# Reading a nanobody interface with Morchella acyl-CoA binding protein

The starting design is a nanobody (VHH) whose three binding loops rest against a largely helical face of the acyl-CoA binding protein from Morchella. All structures and binding effects described here come from computation, not experiment.

Target sequence: MTSAEFDAAVTAVNSFKKMPSQDDALLFYAYFKTAKFGKPTDGRPGLFDMKGRYKYDAWAKAADELSPEEAQKKYIELYESKKADYEN

Starting nanobody: QVQLQESGGGLVEAGGSLRLSCLGSGLTFSTLYMGWFRQAPGKEREFVASINSNGSSTNYADSVKGRFTISRDNAKNTVYLQMSSLKPEDTAVYYCAGGVLNFWDVWGQGTQVTVSS

Co-folded model of the target and the binder:
Amino acid sequence: MTSAEFDAAVTAVNSFKKMPSQDDALLFYAYFKTAKFGKPTDGRPGLFDMKGRYKYDAWAKAADELSPEEAQKKYIELYESKKADYEN
Amino acid sequence: QVQLQESGGGLVEAGGSLRLSCLGSGLTFSTLYMGWFRQAPGKEREFVASINSNGSSTNYADSVKGRFTISRDNAKNTVYLQMSSLKPEDTAVYYCAGGVLNFWDVWGQGTQVTVSS
Repeated sequence: MTSAEFDAAVTAVNSFKKMPSQDDALLFYAYFKTAKFGKPTDGRPGLFDMKGRYKYDAWAKAADELSPEEAQKKYIELYESKKADYEN
Repeated sequence: QVQLQESGGGLVEAGGSLRLSCLGSGLTFSTLYMGWFRQAPGKEREFVASINSNGSSTNYADSVKGRFTISRDNAKNTVYLQMSSLKPEDTAVYYCAGGVLNFWDVWGQGTQVTVSS
């Protein structure tokens, strides 16, 4: 289960007026997937799907390092540190 | 979990207009970054347009700027693509997608748009 603070941060991130840098966006994605789903349940995408592999590897790395609860906290921390850069 | 279903595709003459709809099911539709992609026969799927969760920011591929408009109605769990000044080159299967920022995890099944000359 996710906290109300995490859910509010997710809503805020997906309403940013500026798209975050690729690195920041990937971290938001990886922390979100870990917070919601834990470890990846599907296998790593094939070589033809490099965008899918990029997403999968970031998610797998975060889930190897963080529990779902820790990933919620990391997501919120990242949002708070970056919101001034992207919210307007 | 969110499921997406496109509708509104069909056959239209060049210069014509068509409005695609993407209906989302699930409680979190209004939190998703949404987009439209298309895939013509023998080509890779390409980005068309995107819209952030509250509709305050949109982005378009250069090939459709000025002709296509993305919008959303979160009360109806729906994203739209208004297509105008259609060209035969716009012929493709159009896909609705949703995700976290530009990382698209949720996809619809697609709707065919065919533009005749």

Numbering runs sequentially along each chain and follows no antibody scheme. In CDR1, T31 hydrogen-bonds through its backbone to target N14, and Y33 lies against target M19. CDR2 follows the target from N14 to K17, largely through hydrogen bonds to its backbone. In CDR3, V100, L101 and F103 cover a hydrophobic patch that includes target M19, A25, F28 and Y29, while D105 forms salt bridges with target K33 and K55.

Each variant is built on, and compared with, the best design so far, called the parent sequence. Substitution positions always belong to the nanobody.

## What follows from G to T at position 99 and F to Y at position 103?

The modelled interface deteriorates sharply, and no reliable pose emerges. In the parent sequence, G99 only grazes target N14, while F103 lies against target A25, L26, Y29, Y54 and K55. Threonine may crowd the base of CDR3, or the tyrosine hydroxyl may suit that patch poorly.

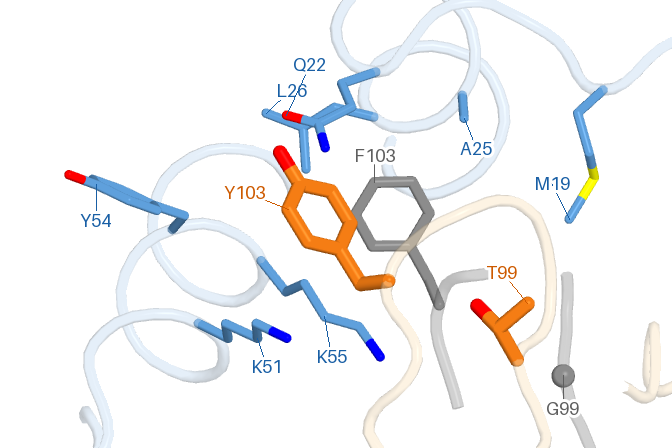
F to Y at position 103 and G to T at position 99 near target A25, L26, Y54 and K55, with old side chains gray, new ones orange and target residues blue. Throughout, dashed lines are the polar contacts of just the one model drawn; the text counts only contacts that most of the models share.

## How do G to K at position 99 and D to S at position 105 fare?

Predicted binding is much weaker, again without a dependable pose. D105 normally hydrogen-bonds to target Y29 and pairs with target K33 and K55. Serine removes that negative charge and lysine adds a positive one, both plausibly unwelcome near the target's lysines.

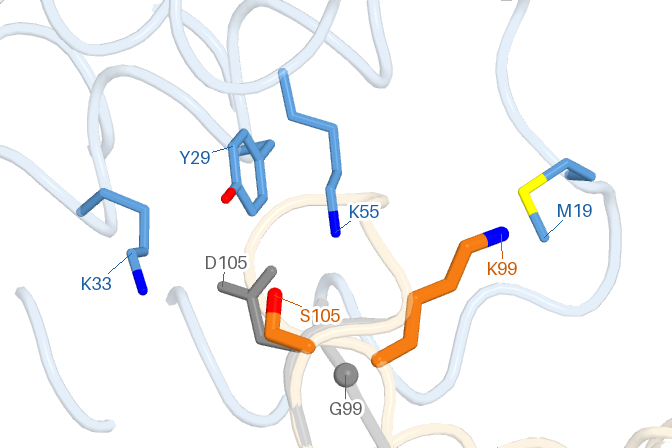
D to S at position 105 and G to K at position 99, overlaid on the parent pose beside target Y29, K33 and K55.

## What about T to S at position 31 and S to A at position 53?

The modelled interface improves, and this variant becomes the parent sequence. Both positions keep their backbone hydrogen bonds to target N14. A53 gives up the serine's side-chain bonds to the backbone of target N14 and S15, and nanobody S56 leaves target K17. Those contacts seem dispensable, but their loss does not explain the gain.

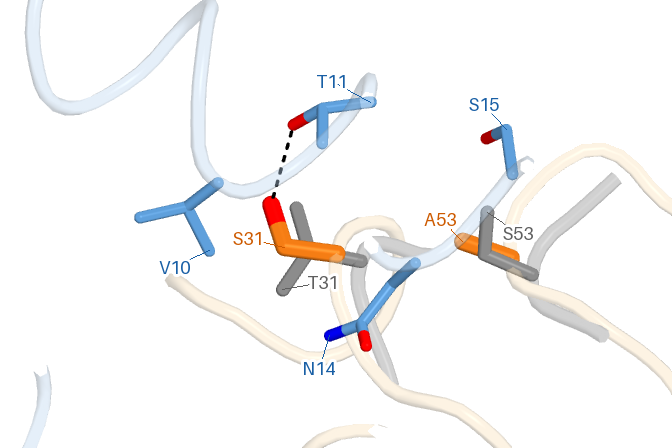
S to A at position 53 and T to S at position 31 beside target T11, N14 and S15.

## What happens with S to Q at position 31 and L to Y at position 101?

The predicted effect is strongly negative. Q31 reaches target D7 and V10, but Y101 loses the leucine's packing against target V13, A25 and F28 and its backbone bond to target N14. Although the tyrosine finds new backbone partners, CDR2 loses bonds to target F16 and K17, and nanobody Y33 leaves target M19. The larger ring may be unsettling its neighbours.

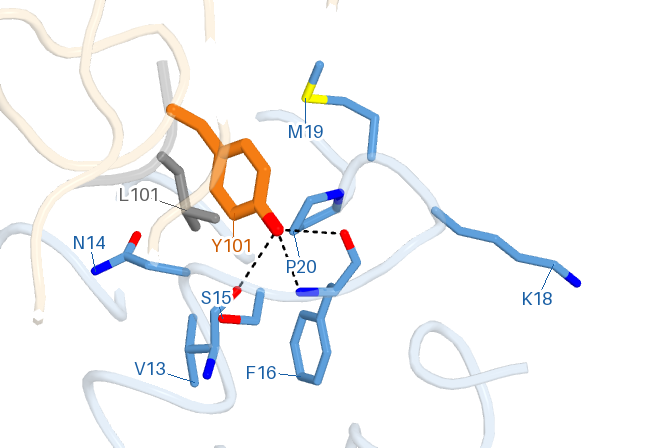
L to Y at position 101 among target V13, N14, F16, M19 and P20.

## What do N to D at position 102 and F to L at position 103 do?

The pair is predicted to be tolerated, with no clear gain, so the parent sequence stays. D102 rests on target M19 as the asparagine does. L103 keeps the phenylalanine's contacts except target Y54, and nanobody V100 gains target F28. An aromatic ring appears unnecessary at position 103 in this setting.

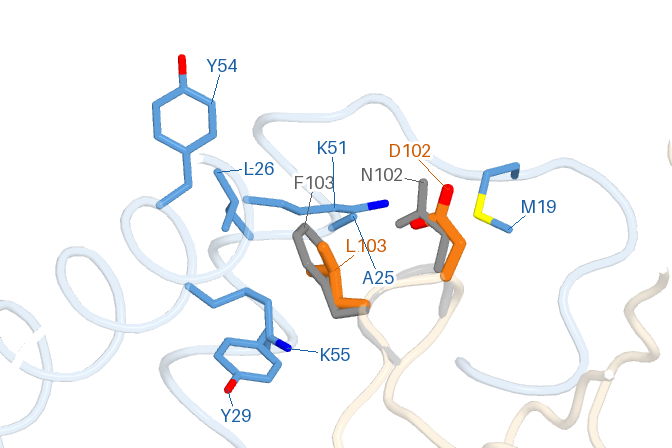
F to L at position 103 and N to D at position 102 near target M19, L26, Y29 and Y54.

## Where do N to S at position 52 and L to F at position 101 lead?

Predicted binding is far weaker. N52 hydrogen-bonds to the backbone of target S15 and F16, which the shorter serine fails to do. F101 keeps the leucine's hydrophobic partners and adds target F16, yet loses the backbone bond to target N14, while nanobody N102 leaves target M19. Extra packing apparently cannot make up for these losses.

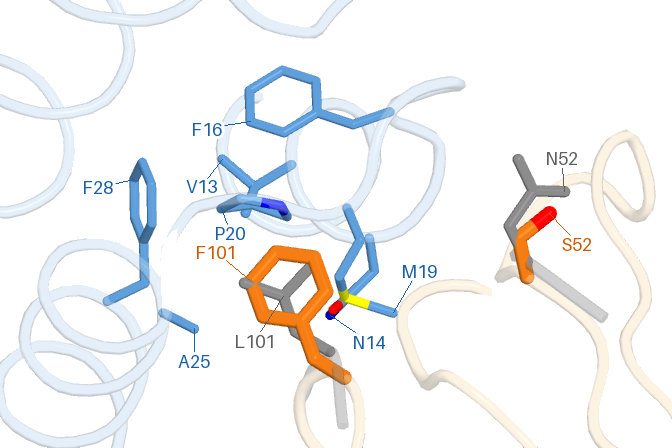
L to F at position 101 and N to S at position 52, with target V13, N14, M19 and F28.

## What comes of S to D at position 31, N to S at position 52, N to R at position 54 and S to Q at position 57?

Together they are predicted to be very damaging. D31 adds a hydrogen bond to target T11, R54 packs against the same residue, and Q57 packs on target K17. However, S52 again lacks the asparagine's bonds to the backbone of target S15 and F16. That shared loss makes position 52 a suspect, though it is not isolated.

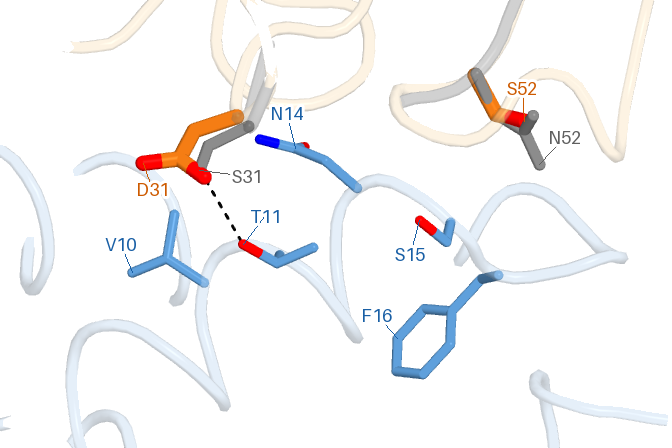
S to D at position 31 and N to S at position 52 beside target T11, N14, S15 and F16.

## How does the design take Y to T at position 33 and A to S at position 53?

The modelled interface deteriorates markedly. T33 trades the tyrosine's packing on target M19 for a hydrogen bond to target N14, and S53 adds bonds to target N14 and S15. Serine at position 53 restores the starting residue, so it may undo some earlier progress. Taking the ring off the methionine probably costs something too.

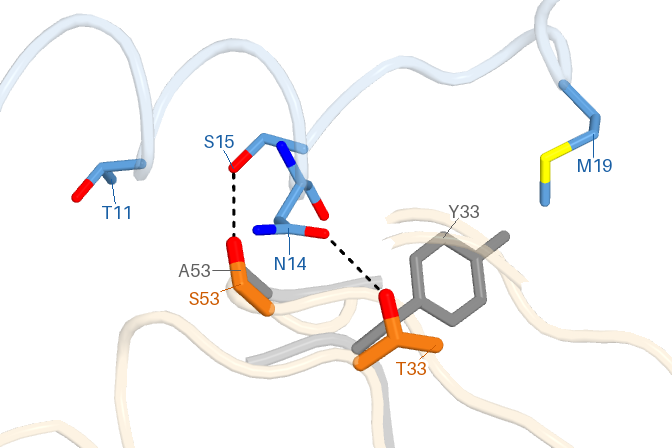
A to S at position 53 and Y to T at position 33 near target N14, S15 and M19.

## What of S to Y at position 31, Y to L at position 33, G to D at position 99 and D to Y at position 105?

The predicted effect is severely negative, with no trustworthy placement of the nanobody. The substitutions remove the ring that meets target M19 and the acid that meets target K33 and K55. They also enlarge small residues beside target N14. Any of these changes could contribute.

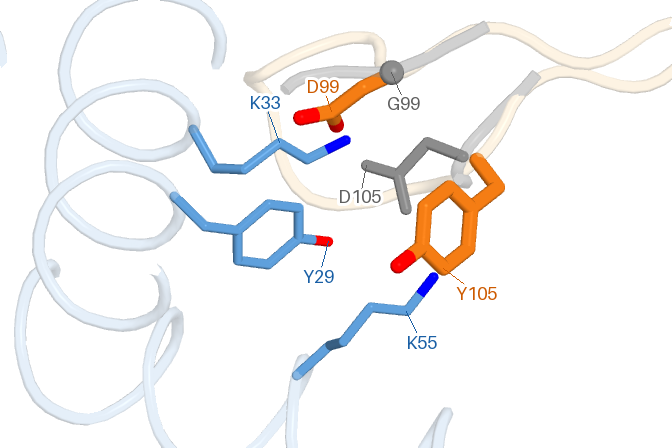
D to Y at position 105 and G to D at position 99, overlaid on the parent pose near target Y29, K33 and K55.

## What results from L to I at position 32 and S to T at position 57?

Predicted binding is essentially unchanged, and the parent sequence is kept. Either residue at position 32 only brushes target N14. Threonine at position 57 retains the hydroxyl, and with it the hydrogen bond to the backbone of target K17.

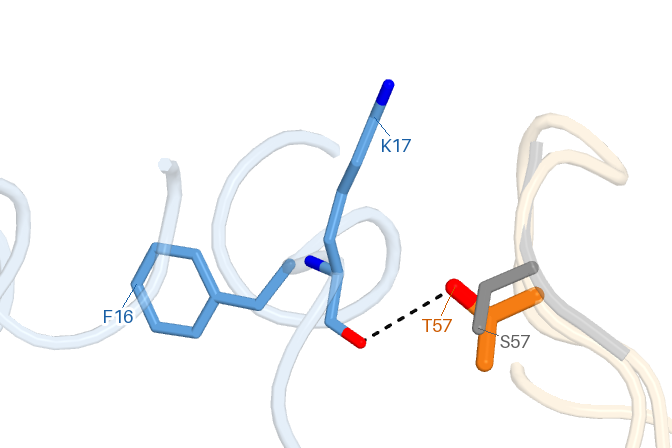
S to T at position 57 beside target F16 and K17.

## What happens with S to I at position 31, L to F at position 101, N to R at position 102 and F to A at position 103?

The combination is predicted to be highly damaging and yields no convincing pose. Phenylalanine adds bulk where L101 sits between target V13, P20 and F28, while alanine removes most of the side chain covering target L26 and Y29. Such reshaping may spoil the fit, although the other substitutions cannot be excluded.

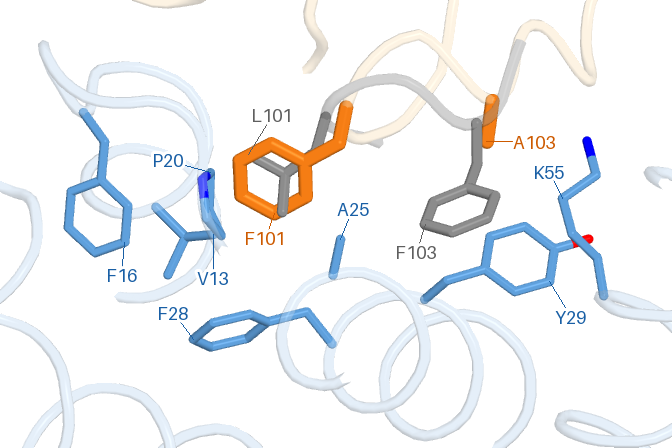
L to F at position 101 and F to A at position 103, with target V13, A25, F28 and Y29.

## How do G to D at position 99 and V to I at position 100 fare?

Predicted binding is weaker, despite contacts that look attractive. D99 makes a salt bridge with target K33, and I100 adds target F28 and Y75 to the valine's Y29 and F32. Nanobody F103 gains a backbone bond to target K55 but leaves target Y54. The contacts do not account for the decline; losing glycine's backbone freedom is one possibility.

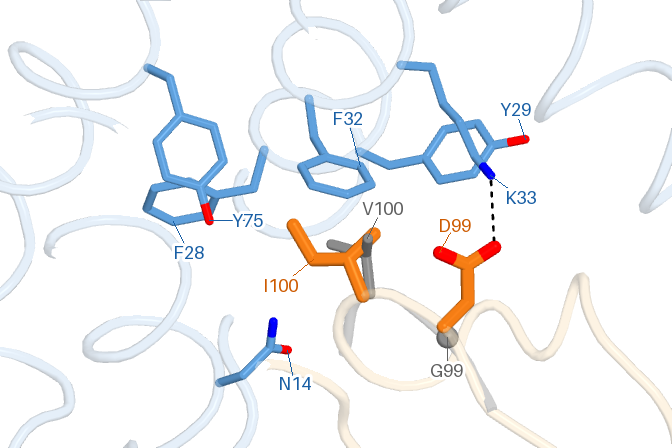
V to I at position 100 and G to D at position 99 near target F28, F32, K33 and Y75.

## What do Y to H at position 33 and F to Q at position 103 do?

The modelled interface deteriorates greatly. H33 only skims target M19, and Q103 keeps target Y29 and K55 but loses A25, L26 and Y54. Nanobody S57 also drops its bond to target K17. These smaller, more polar side chains seem to cover the hydrophobic surface poorly.

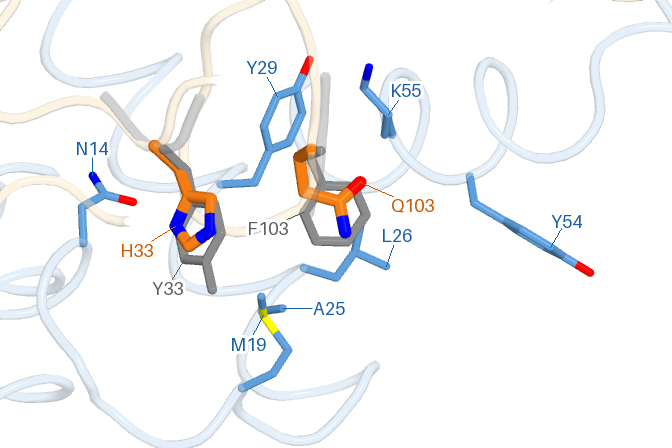
F to Q at position 103 and Y to H at position 33 near target M19, A25, L26 and Y29.

## What follows from A to V at position 53 and V to L at position 100?

This pair is predicted to be advantageous and is carried forward. V53 adds packing on target S15, while L100 reaches target F28 and Y75 as well as Y29 and F32. Nanobody G99 gains a backbone bond to target N14 and S56 returns to target K17, though contacts from nanobody N54 and F103 are trimmed. Fuller coverage of the aromatic cluster may help, but isoleucine reaches the same residues in a variant that fares worse, so reach alone is no guarantee.

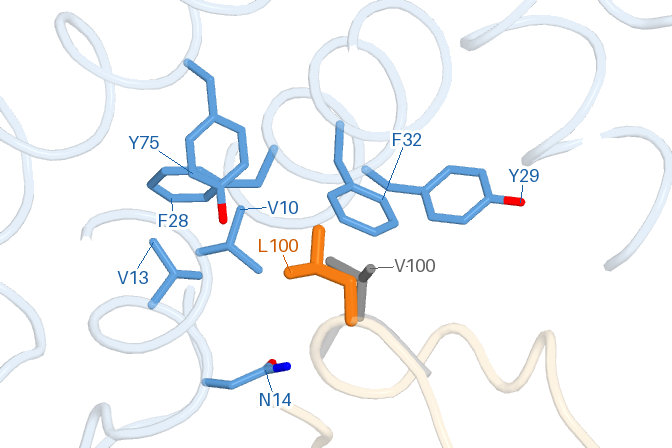
V to L at position 100 among target F28, Y29, F32 and Y75.

## What about L to V at position 100 and F to L at position 103?

Predicted binding is much weaker. V100 loses target Y75, nanobody G99 loses its bond to target N14, and V53 leaves target S15. L103 touches the same residues as the phenylalanine and is tolerated in an earlier variant. That points toward the shorter residue at position 100, or toward shrinking both side chains together.

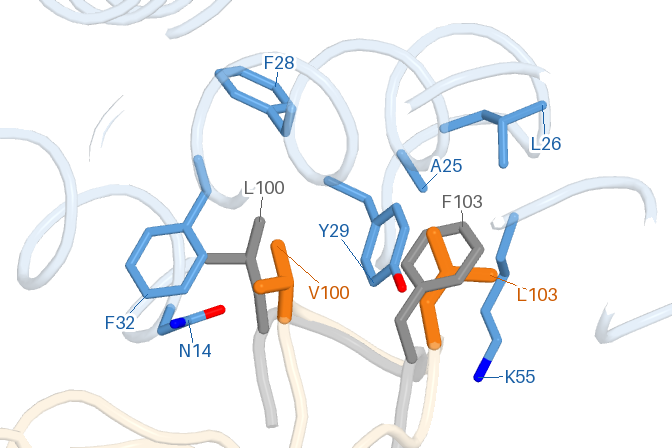
L to V at position 100 and F to L at position 103 beside target L26, F28, Y29 and F32.

## Where do S to Y at position 31 and D to N at position 105 lead?

The predicted effect is strongly negative, and the pose becomes unreliable. Asparagine resembles aspartate in shape but lacks the charge for salt bridges with target K33 and K55. Tyrosine may also crowd target T11 and N14, where S31 sits, so the charge cannot take all the blame.

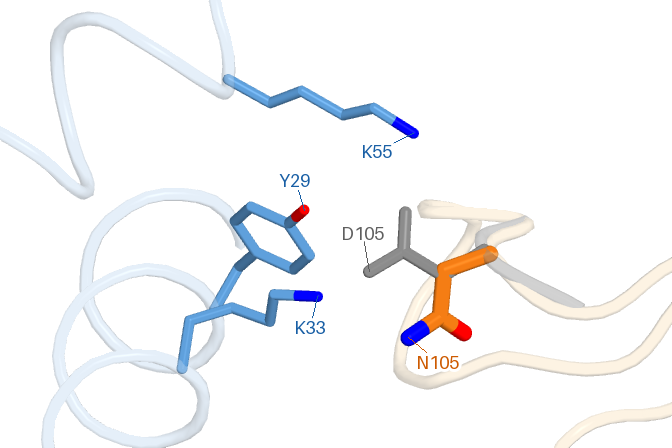
D to N at position 105, overlaid on the parent pose beside target Y29, K33 and K55.

## What comes of V to Q at position 53, N to D at position 102, F to L at position 103 and W to Y at position 104?

The modelled interface improves, giving a new parent sequence. Q53 keeps the backbone bond to target N14, packs on target T11 and hydrogen-bonds to target S15. Y104 makes a backbone bond to target K55, which the tryptophan hardly contacts. D102 and L103 preserve existing contacts and are neutral as a pair earlier, hinting that the gain comes from position 53 or 104.

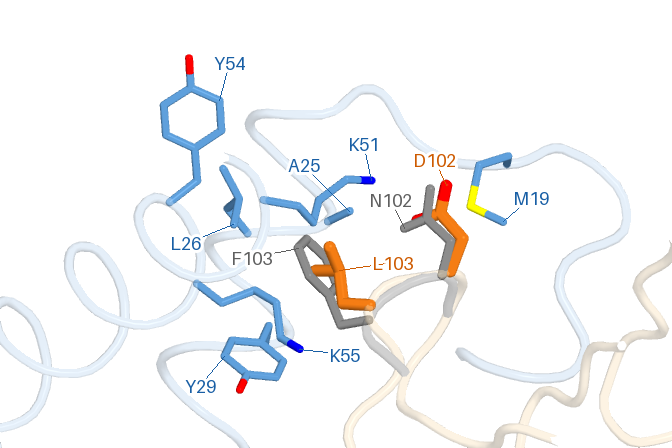
F to L at position 103 and N to D at position 102, with target M19, L26, Y29 and K55.

## How does the design take Q to W at position 53, L to A at position 100, L to F at position 101 and L to V at position 103?

The set is predicted to be severely damaging, leaving no credible pose. Positions 100 and 103, which flank target Y29, both shrink, while positions 53 and 101 gain bulky rings near target N14. Gaps and crowding are both plausible.

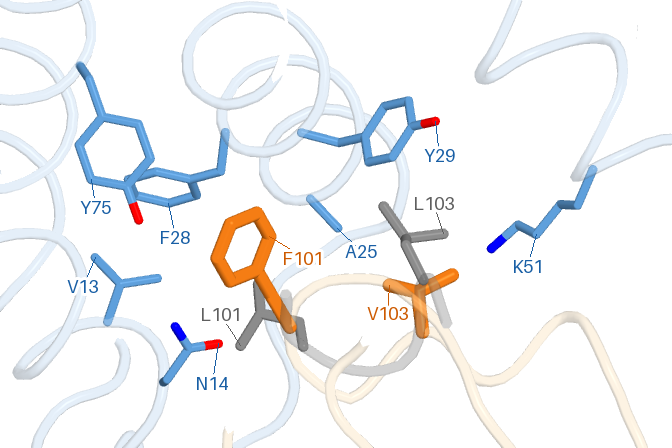
L to F at position 101 and L to V at position 103 near target V13, A25, F28 and Y29.

## What results from Y to N at position 33 and S to D at position 57?

Predicted binding is far weaker, and no pose can be trusted. Asparagine removes the ring now packed against target N14 and M19. Aspartate might seem to suit target K17, but the serine bonds to that residue's backbone, and a carboxylate cannot donate a hydrogen bond as a hydroxyl can.

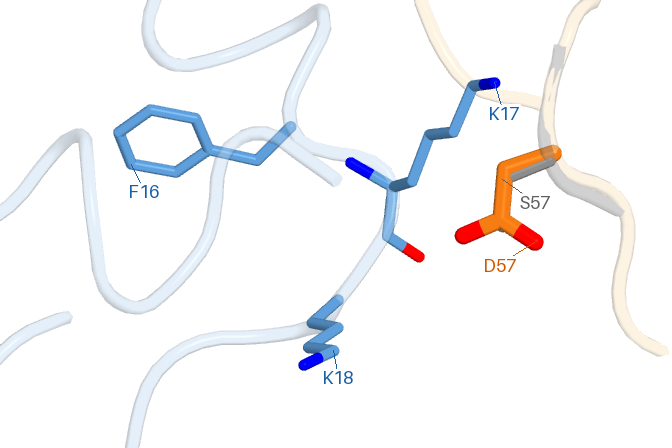
S to D at position 57, overlaid on the parent pose beside target F16, K17 and K18.

## The resulting design

The best design carries S31, Q53, L100, D102, L103 and Y104. Its interface is confidently modelled, and its predicted binding is much stronger than that of the starting nanobody.

Final nanobody: QVQLQESGGGLVEAGGSLRLSCLGSGLTFSSLYMGWFRQAPGKEREFVASINQNGSSTNYADSVKGRFTISRDNAKNTVYLQMSSLKPEDTAVYYCAGGLLDLYDVWGQGTQVTVSS

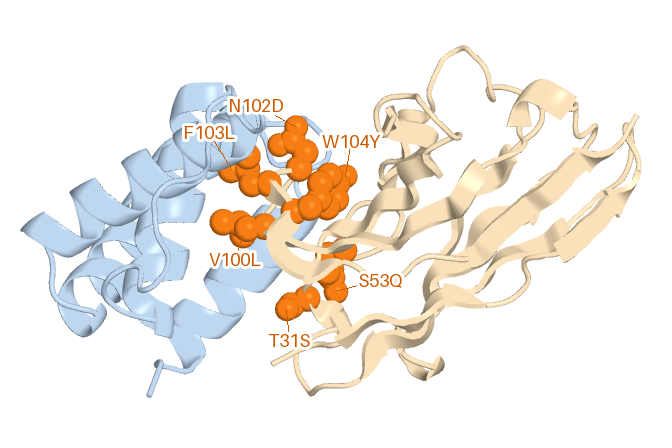
The final complex, with the target pale blue, the nanobody pale orange and side chains that differ from the start as orange spheres.

## What this target wants from a binder

The predictions favor a hydrophobic CDR3 core of well-matched size. Nanobody L100 meets target F28, Y29, F32 and Y75, and L101 meets target V13, M19, P20 and A25. Position 103 needs leucine or phenylalanine against target A25, L26 and Y29.

Around that core, they favor a small residue at position 31 and glycine at position 99, both making backbone bonds to target N14. Nanobody Y33 covers target M19, N52 holds the backbone of target S15 and F16, and a hydroxyl at position 57 holds that of target K17. D105 answers target K33 and K55. Position 53 is more permissive, with alanine, valine and glutamine all appearing in improved variants.

The predictions disfavor aromatic rings at position 101, larger residues at positions 31 and 99, small or polar ones at position 103, and replacing Y33, N52 or D105. Because substitutions always come in groups, these are recurring patterns rather than isolated effects. They also suggest that new contacts seldom compensate for disturbing the core packing or the backbone hydrogen bonds.